Mutations in a nanobody against 3-hydroxyacyl-ACP dehydratase

Target, 3-hydroxyacyl-ACP dehydratase from Bacteroidota: MLHDNLYKIDAFTNVDGKIEASLTIDAAHKIFEGHFPGQPVLPGVCMMQIFKELLEKANGQKLFMYQADSSKFLSMVDPHQTRRLNFVIDYTSTEGYIKANGILKSEDVTFLKLSNCSFKVEIN

Starting nanobody, numbered sequentially along the chain: EVQLVESGGGLVQPGRSLTLSCAASGFTSSVGLMGWYRQAPGKQRELVAAIEGEGTRYADSVKGRFTISRDNAKNSIYLQMNSLRPEDTALYYCAAFSDAKLKPYWGQGTQVTVSS

Structure prediction before any mutation:
Amino acid sequence: MLHDNLYKIDAFTNVDGKIEASLTIDAAHKIFEGHFPGQPVLPGVCMMQIFKELLEKANGQKLFMYQADSSKFLSMVDPHQTRRLNFVIDYTSTEGYIKANGILKSEDVTFLKLSNCSFKVEIN
Amino acid sequence: EVQLVESGGGLVQPGRSLTLSCAASGFTSSVGLMGWYRQAPGKQRELVAAIEGEGTRYADSVKGRFTISRDNAKNSIYLQMNSLRPEDTALYYCAAFSDAKLKPYWGQGTQVTVSS
Repeated sequence: MLHDNLYKIDAFTNVDGKIEASLTIDAAHKIFEGHFPGQPVLPGVCMMQIFKELLEKANGQKLFMYQADSSKFLSMVDPHQTRRLNFVIDYTSTEGYIKANGILKSEDVTFLKLSNCSFKVEIN
Repeated sequence: EVQLVESGGGLVQPGRSLTLSCAASGFTSSVGLMGWYRQAPGKQRELVAAIEGEGTRYADSVKGRFTISRDNAKNSIYLQMNSLRPEDTALYYCAAFSDAKLKPYWGQGTQVTVSS
């Protein structure tokens, strides 16, 4: 789980299947020592994990992603230059399943577009 | 076993061009973030360029002269180096990040020497 480790949620709304989240990245996180020394970059796999964690927060349950039709990595996040990020997620929830689209952006730049990502609610 | 193999280095005159290649193999999943670093004698290793999807990033010293690109079918990245200068002389390393782990993978490096 990256929440309260790599990033913090500064604002979160979930209204009518639309999530809007404001996030602050911990630019001093140890992951940036390996990616890449002197020039930190937020890896795309971390962006995907944040997307999943925001959907889990909105649903109140753990989710398992079993399909992702499209992920477009458009620009790199430098956590020293772009510390505040906005994740806008549109999702639909049917019994035990979630289908979602997402955009990770700043005011000036779009970093990631996710289309038709499918999740199953993990049942104990 | 994970391997990154650089090639394309050599001795060139100032103002000339080189293309570096890095082939990645042995990854169990697709590799997202990759890049080029360089280290000159007596200096720290520095990022030259990085690529993930369509996103790119360059060191200020190489902007406009160097271009990173990727061939996903060959699981390879390239560095086109134009207008080479003596200060570009360095050992050039390929780096890859396979997941959210803290530890990148490194190649063995390819030497670029820019001299008259």

All structures and outcomes here were computed predictions, untested by experiment.

The first candidate was G53L/R57Y/L102T/P104S. Binder R57 had formed a salt bridge with target D78 and a hydrogen bond to the P40 backbone. L102 had rested on target I31, G53 had grazed F73, and P104 had no steady partner. Predicted binding was severely impaired. No reliable pose emerged, and no single mutation could be blamed.

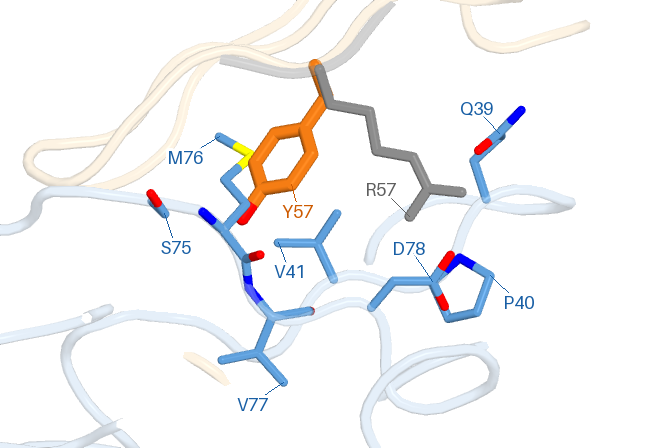
R57Y overlaid on the earlier pose near target P40 and D78, with the old side chain gray, the new one orange and target residues blue. The close-ups each come from a single predicted structure, whose polar contacts are dashed; a bond that most other predictions lack is treated as absent in the text.

L102E replaced the leucine lying against target I31. The modelled variant bound about as favorably as the incumbent, still the starting design, and was not kept. The glutamate formed a salt bridge with target K30, perhaps offsetting the lost packing and the loss of binder R57's hydrogen bond.

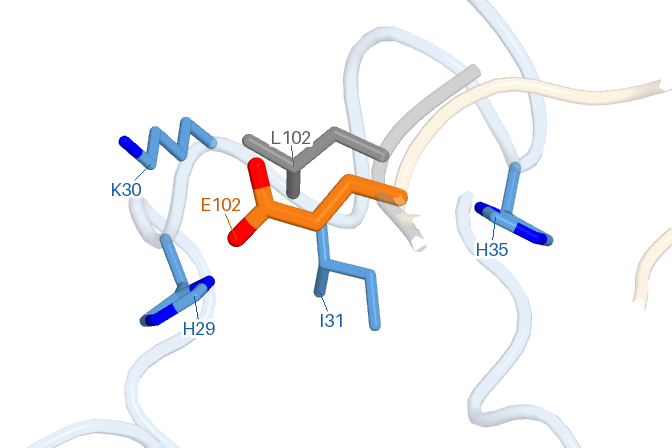
L102E near target K30 and I31.

A95Y enlarged a CDR3 residue with no steady target contact. It likely made a looser binder. The pose was uncertain, so contacts offered no explanation.

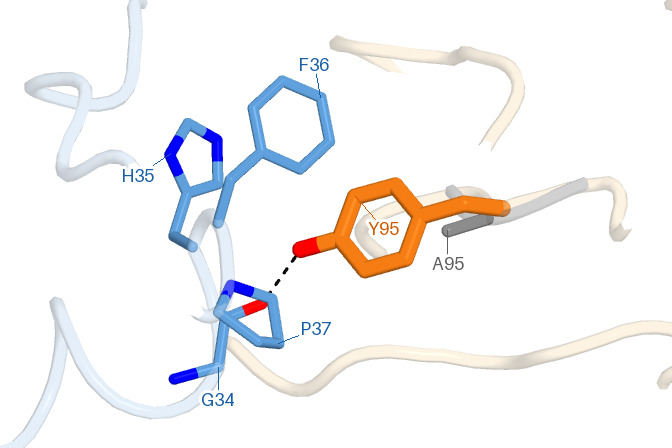
A95Y near target H35, F36 and P37.

In L33Y/I51V/E52D/R57S, the old L33 had touched target F36 and M76, I51 had grazed M76, E52 had met G44 and F73, and R57 had held P40 and D78. Predicted binding suffered greatly. The nanobody could not be placed reliably, possibly because several anchors changed together.

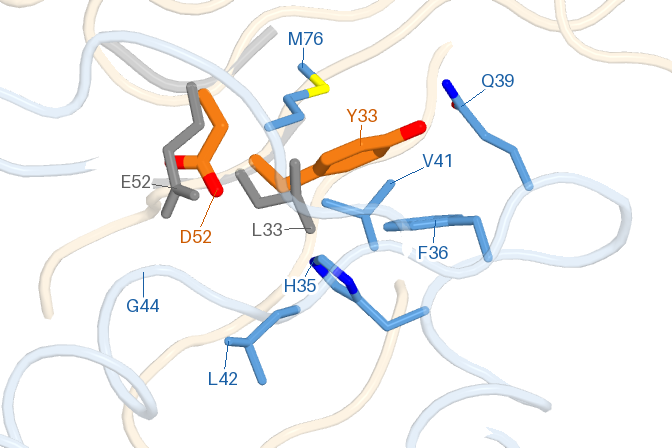
L33Y and E52D near target F36, G44 and M76.

F97W enlarged the CDR3 ring resting on target H35. The variant bound more favorably in the model and became the incumbent. Tryptophan packed against target H35 and F36 and hydrogen-bonded to H35 and the G34 backbone. Its broader ring and NH donor probably suited this partly polar loop.

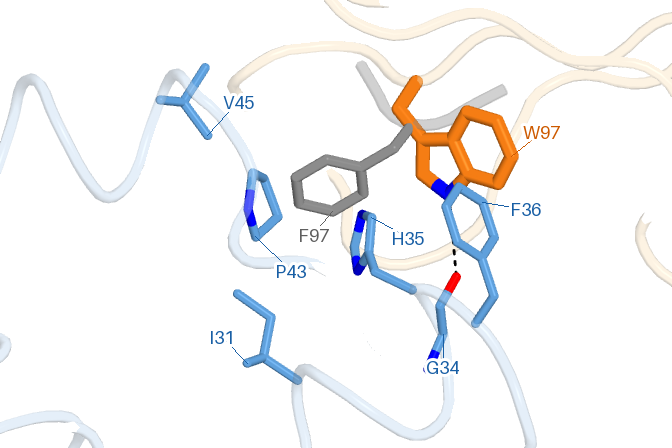
F97W near target G34, H35 and F36.

E54H/G55A/R57F/D99G came next. Binder E54 and G55 had paired with the target F73 backbone, R57 had engaged Q39, P40, V41 and D78, and D99 had grazed V45. The set likely loosened binding. The backbone pairing survived and A55 reached target S75 and M76, but F57 could make neither of arginine's polar bonds, one plausible cost.

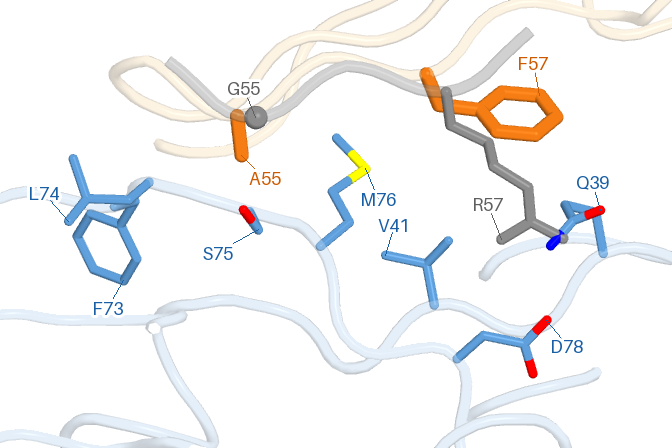
R57F and G55A near target F73, M76 and D78.

L33I/R57K changed the CDR1 leucine on target H35 and F36 and the arginine bonded to P40 and D78. Predicted binding improved, and both mutations were carried forward. I33 packed against target F36 and P43, while K57 kept the salt bridge but lost the P40 bond. Binder L102 shifted from target I31 to H35 and P43. Repacking may have helped, though neither mutation was isolated.

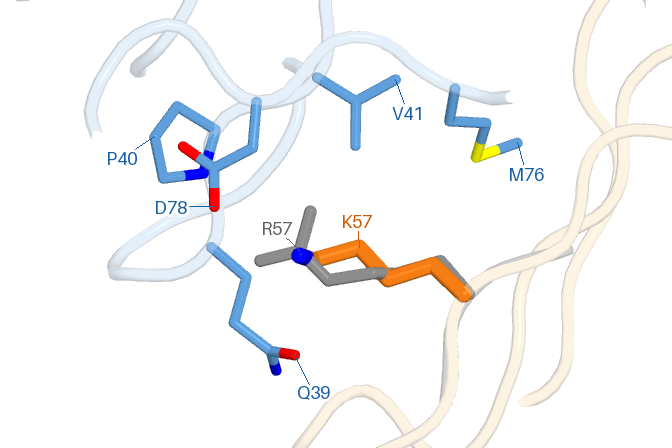
R57K near target Q39, V41 and D78.

G55A added a methyl group where glycine had skimmed target F73 through M76. The modelled variant bound about as favorably as the incumbent, which stayed. Alanine bonded to the target F73 backbone and packed against L74, S75 and M76. Binder L102 slipped back to target I31, perhaps cancelling the gain.

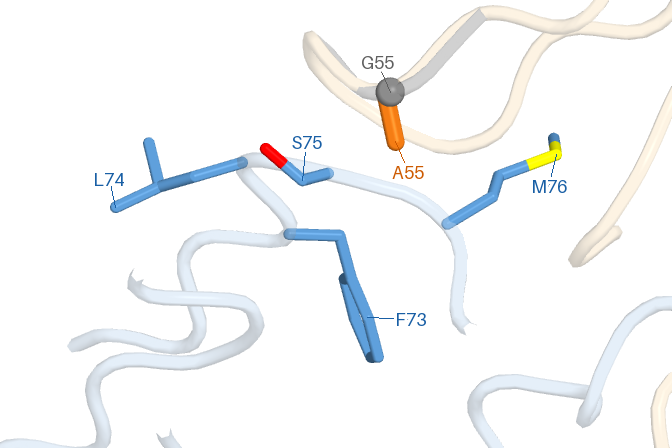
G55A beside target F73 through M76.

I33L/K57R/W97V/D99N altered residues touching, respectively, target F36 and P43; Q39, V41 and D78; G34 through F36; and V45. The result was likely a looser binder. R57 regained the bond to target P40, but V97 retained only H35, and binder A50 left F36. Thinner coverage of F36 may have contributed.

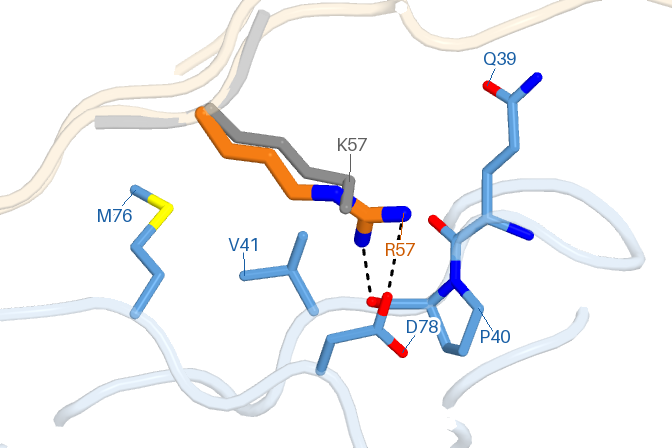
K57R near target P40 and D78.

L102W replaced the leucine on target H35 and P43. Predicted binding was impaired. Tryptophan kept both partners and added target I31, V45 and C46, so the contacts did not explain the decline.

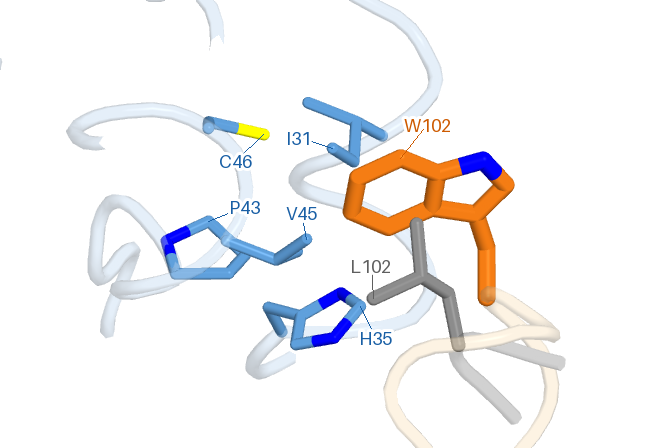
L102W near target I31, H35, P43 and C46.

L102R put a positive charge at the same contact with target H35 and P43. The variant bound less favorably in the model. Arginine found no steady partner, suggesting a poor match to this largely nonpolar patch.

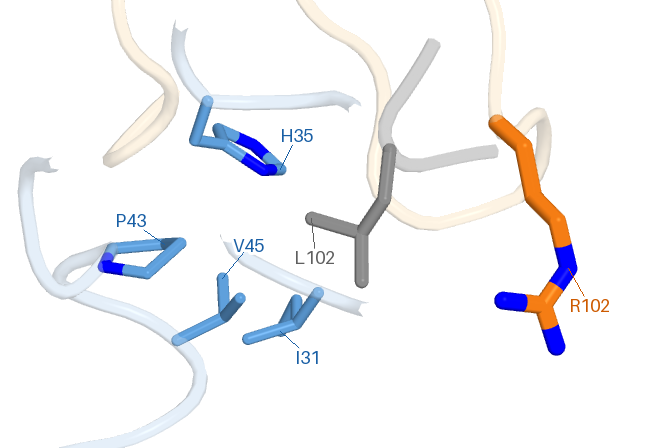
L102R near target H35, P43 and V45.

L102Q offered target H35 and P43 a neutral amide in place of leucine. It likely weakened binding. Glutamine only brushed target K30, I31, G34 and H35, apparently giving up packing without the salt bridge glutamate had found.

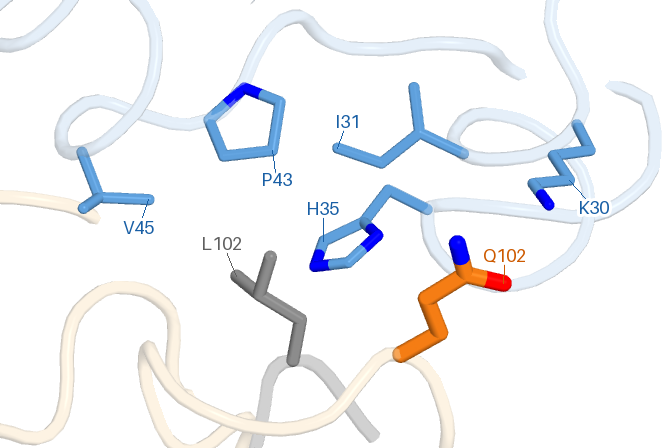
L102Q near target K30, I31 and H35.

D99N removed the charge from the CDR3 residue against target V45. Predicted binding improved, making this the incumbent. Asparagine kept the same contact. A neutral group may have been easier to place beside valine, though the contacts did not establish why.

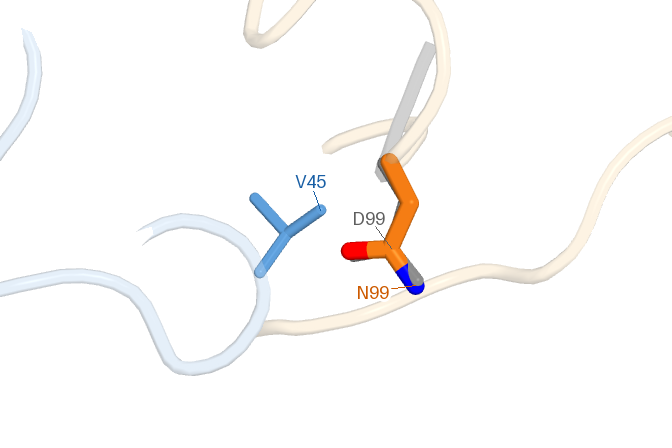
D99N beside target V45.

P104Y replaced a CDR3 proline with no steady target contact. The modelled variant bound far less favorably. Tyrosine reached target H35 and F36, while binder W97 lost F36 and L102 lost H35 and V45. The ring may have displaced its neighbors, or the loop may have needed proline's rigidity.

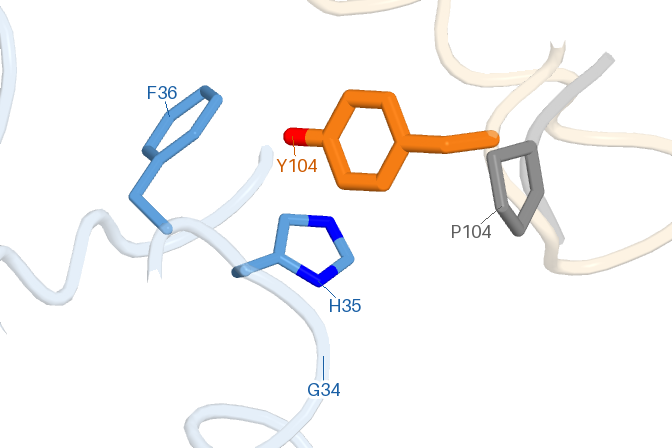
P104Y near target G34, H35 and F36.

G55A/P104Y changed that proline along with the glycine bonded to the target F73 backbone. The pair likely made a much looser binder. A55 added packing on target L74 and S75, Y104 met G34 and F36, and binder I33, E52 and K57 each lost a partner. Given the single mutations, P104Y was the probable cause.

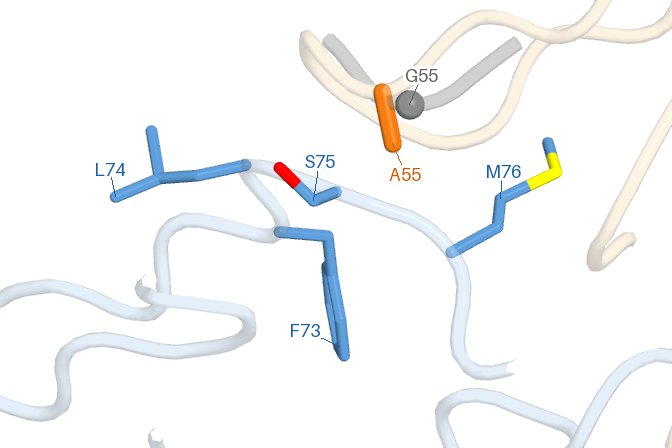
G55A alongside target F73, L74 and S75.

In E54Y/T56S/Y58H/L102D, the old E54 had contacted target F73 and L74, T56 and Y58 had grazed M76 and Q39 respectively, and L102 had covered I31, H35, P43 and V45. Predicted binding was severely impaired. The CDR2 contacts persisted, but D102 held none steadily, pointing tentatively to lost hydrophobic packing.

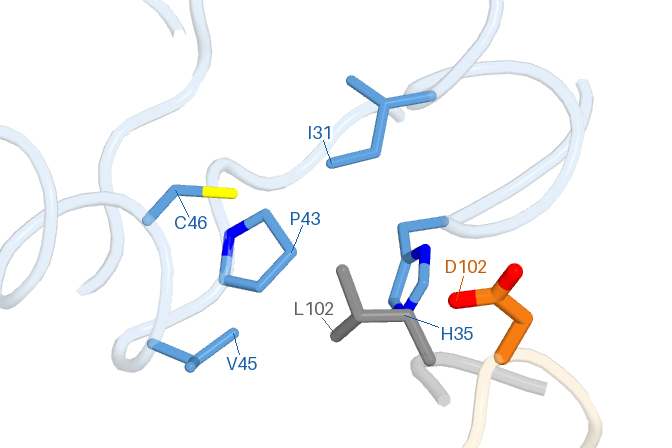
L102D near target I31, H35, P43 and V45.

G55A/K57R/W97V/N99D changed residues touching, respectively, target F73; Q39, V41 and D78; G34 through F36; and V45. The variant bound far more favorably in the model and became the incumbent. A55 added target L74 and S75, R57 met M76 and bridged to D78, V97 covered H35 and F36, and D99 stayed on V45. Binder I33 traded target P43 for H35, V41 and M76. The earlier V97 candidate had differed only in carrying L33, G55 and N99, so the gain probably depended on the combination.

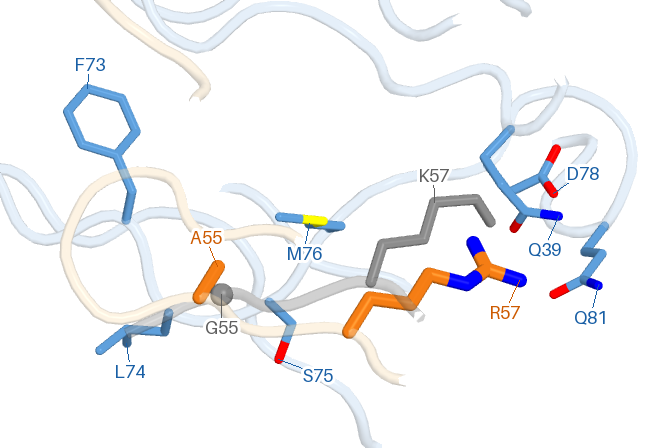
K57R and G55A near target L74, S75, M76 and D78.

E52M/T56V replaced the glutamate bonded to the target G44 backbone and the threonine grazing M76. Binding was likely neither tighter nor looser, and the incumbent stayed. V56 still only brushed target M76, while M52 packed against V41 and G44, perhaps compensating for the lost hydrogen bond.

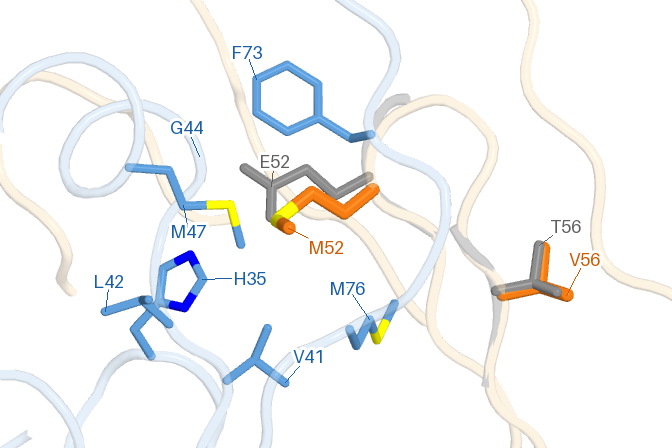
E52M and T56V near target V41, G44 and M76.

E52Y put a ring at that same contact with target G44. Predicted binding was impaired. Tyrosine kept the hydrogen bond and added target H35, V41, P43 and M76, but binder A50 lost M76 and A55 lost L74. Its bulk may have pushed CDR2 out of place.

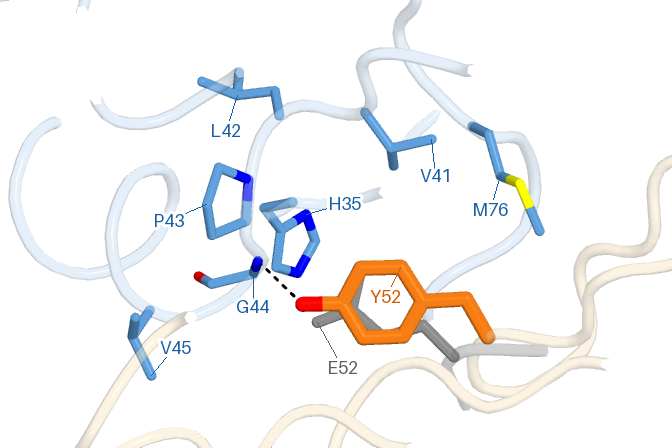
E52Y near target V41, P43, G44 and M76.

The best design overall differed from the start by L33I/G55A/F97V and was predicted to bind far more favorably, in a confidently modelled pose: EVQLVESGGGLVQPGRSLTLSCAASGFTSSVGIMGWYRQAPGKQRELVAAIEGEATRYADSVKGRFTISRDNAKNSIYLQMNSLRPEDTALYYCAAVSDAKLKPYWGQGTQVTVSS

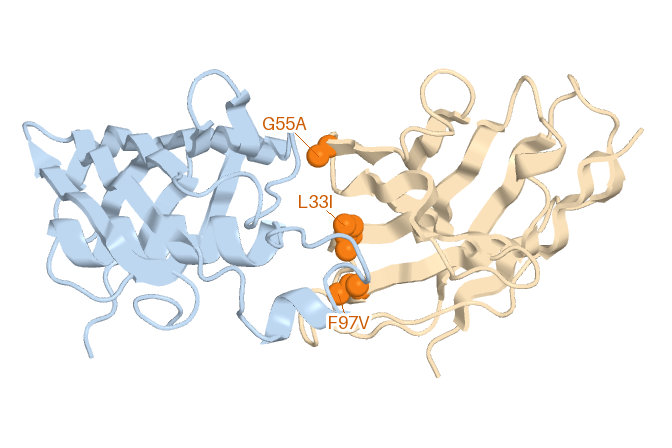
The final complex, with the target pale blue, the binder pale orange and side chains that differ from the start as orange spheres.

The predictions favored compact nonpolar coverage of target H35 and F36 by binder I33 and V97, with Y37, L47, A50 and A95 also surrounding F36. Tryptophan at 97 helped on its own, whereas valine succeeded only in one combination. In CDR2, they favored backbone pairing of E54 and A55 with target F73, with E54 also bridging to K72, and a positive side chain at 57 facing target D78. Position 52 accepted glutamate or, alongside T56V, methionine near target G44. Position 99 lay on target V45, where asparagine helped alone although the best design carried aspartate.

Leucine at 102, near target P43, and proline at 104, beside target G34 and P37, were worth keeping. At 102 only glutamate broke even, in the starting design, while tryptophan, arginine and glutamine each weakened predicted binding. The predictions also disfavored tyrosine at 52, 95 and 104, and large rings often fared worse even when they touched more of the target.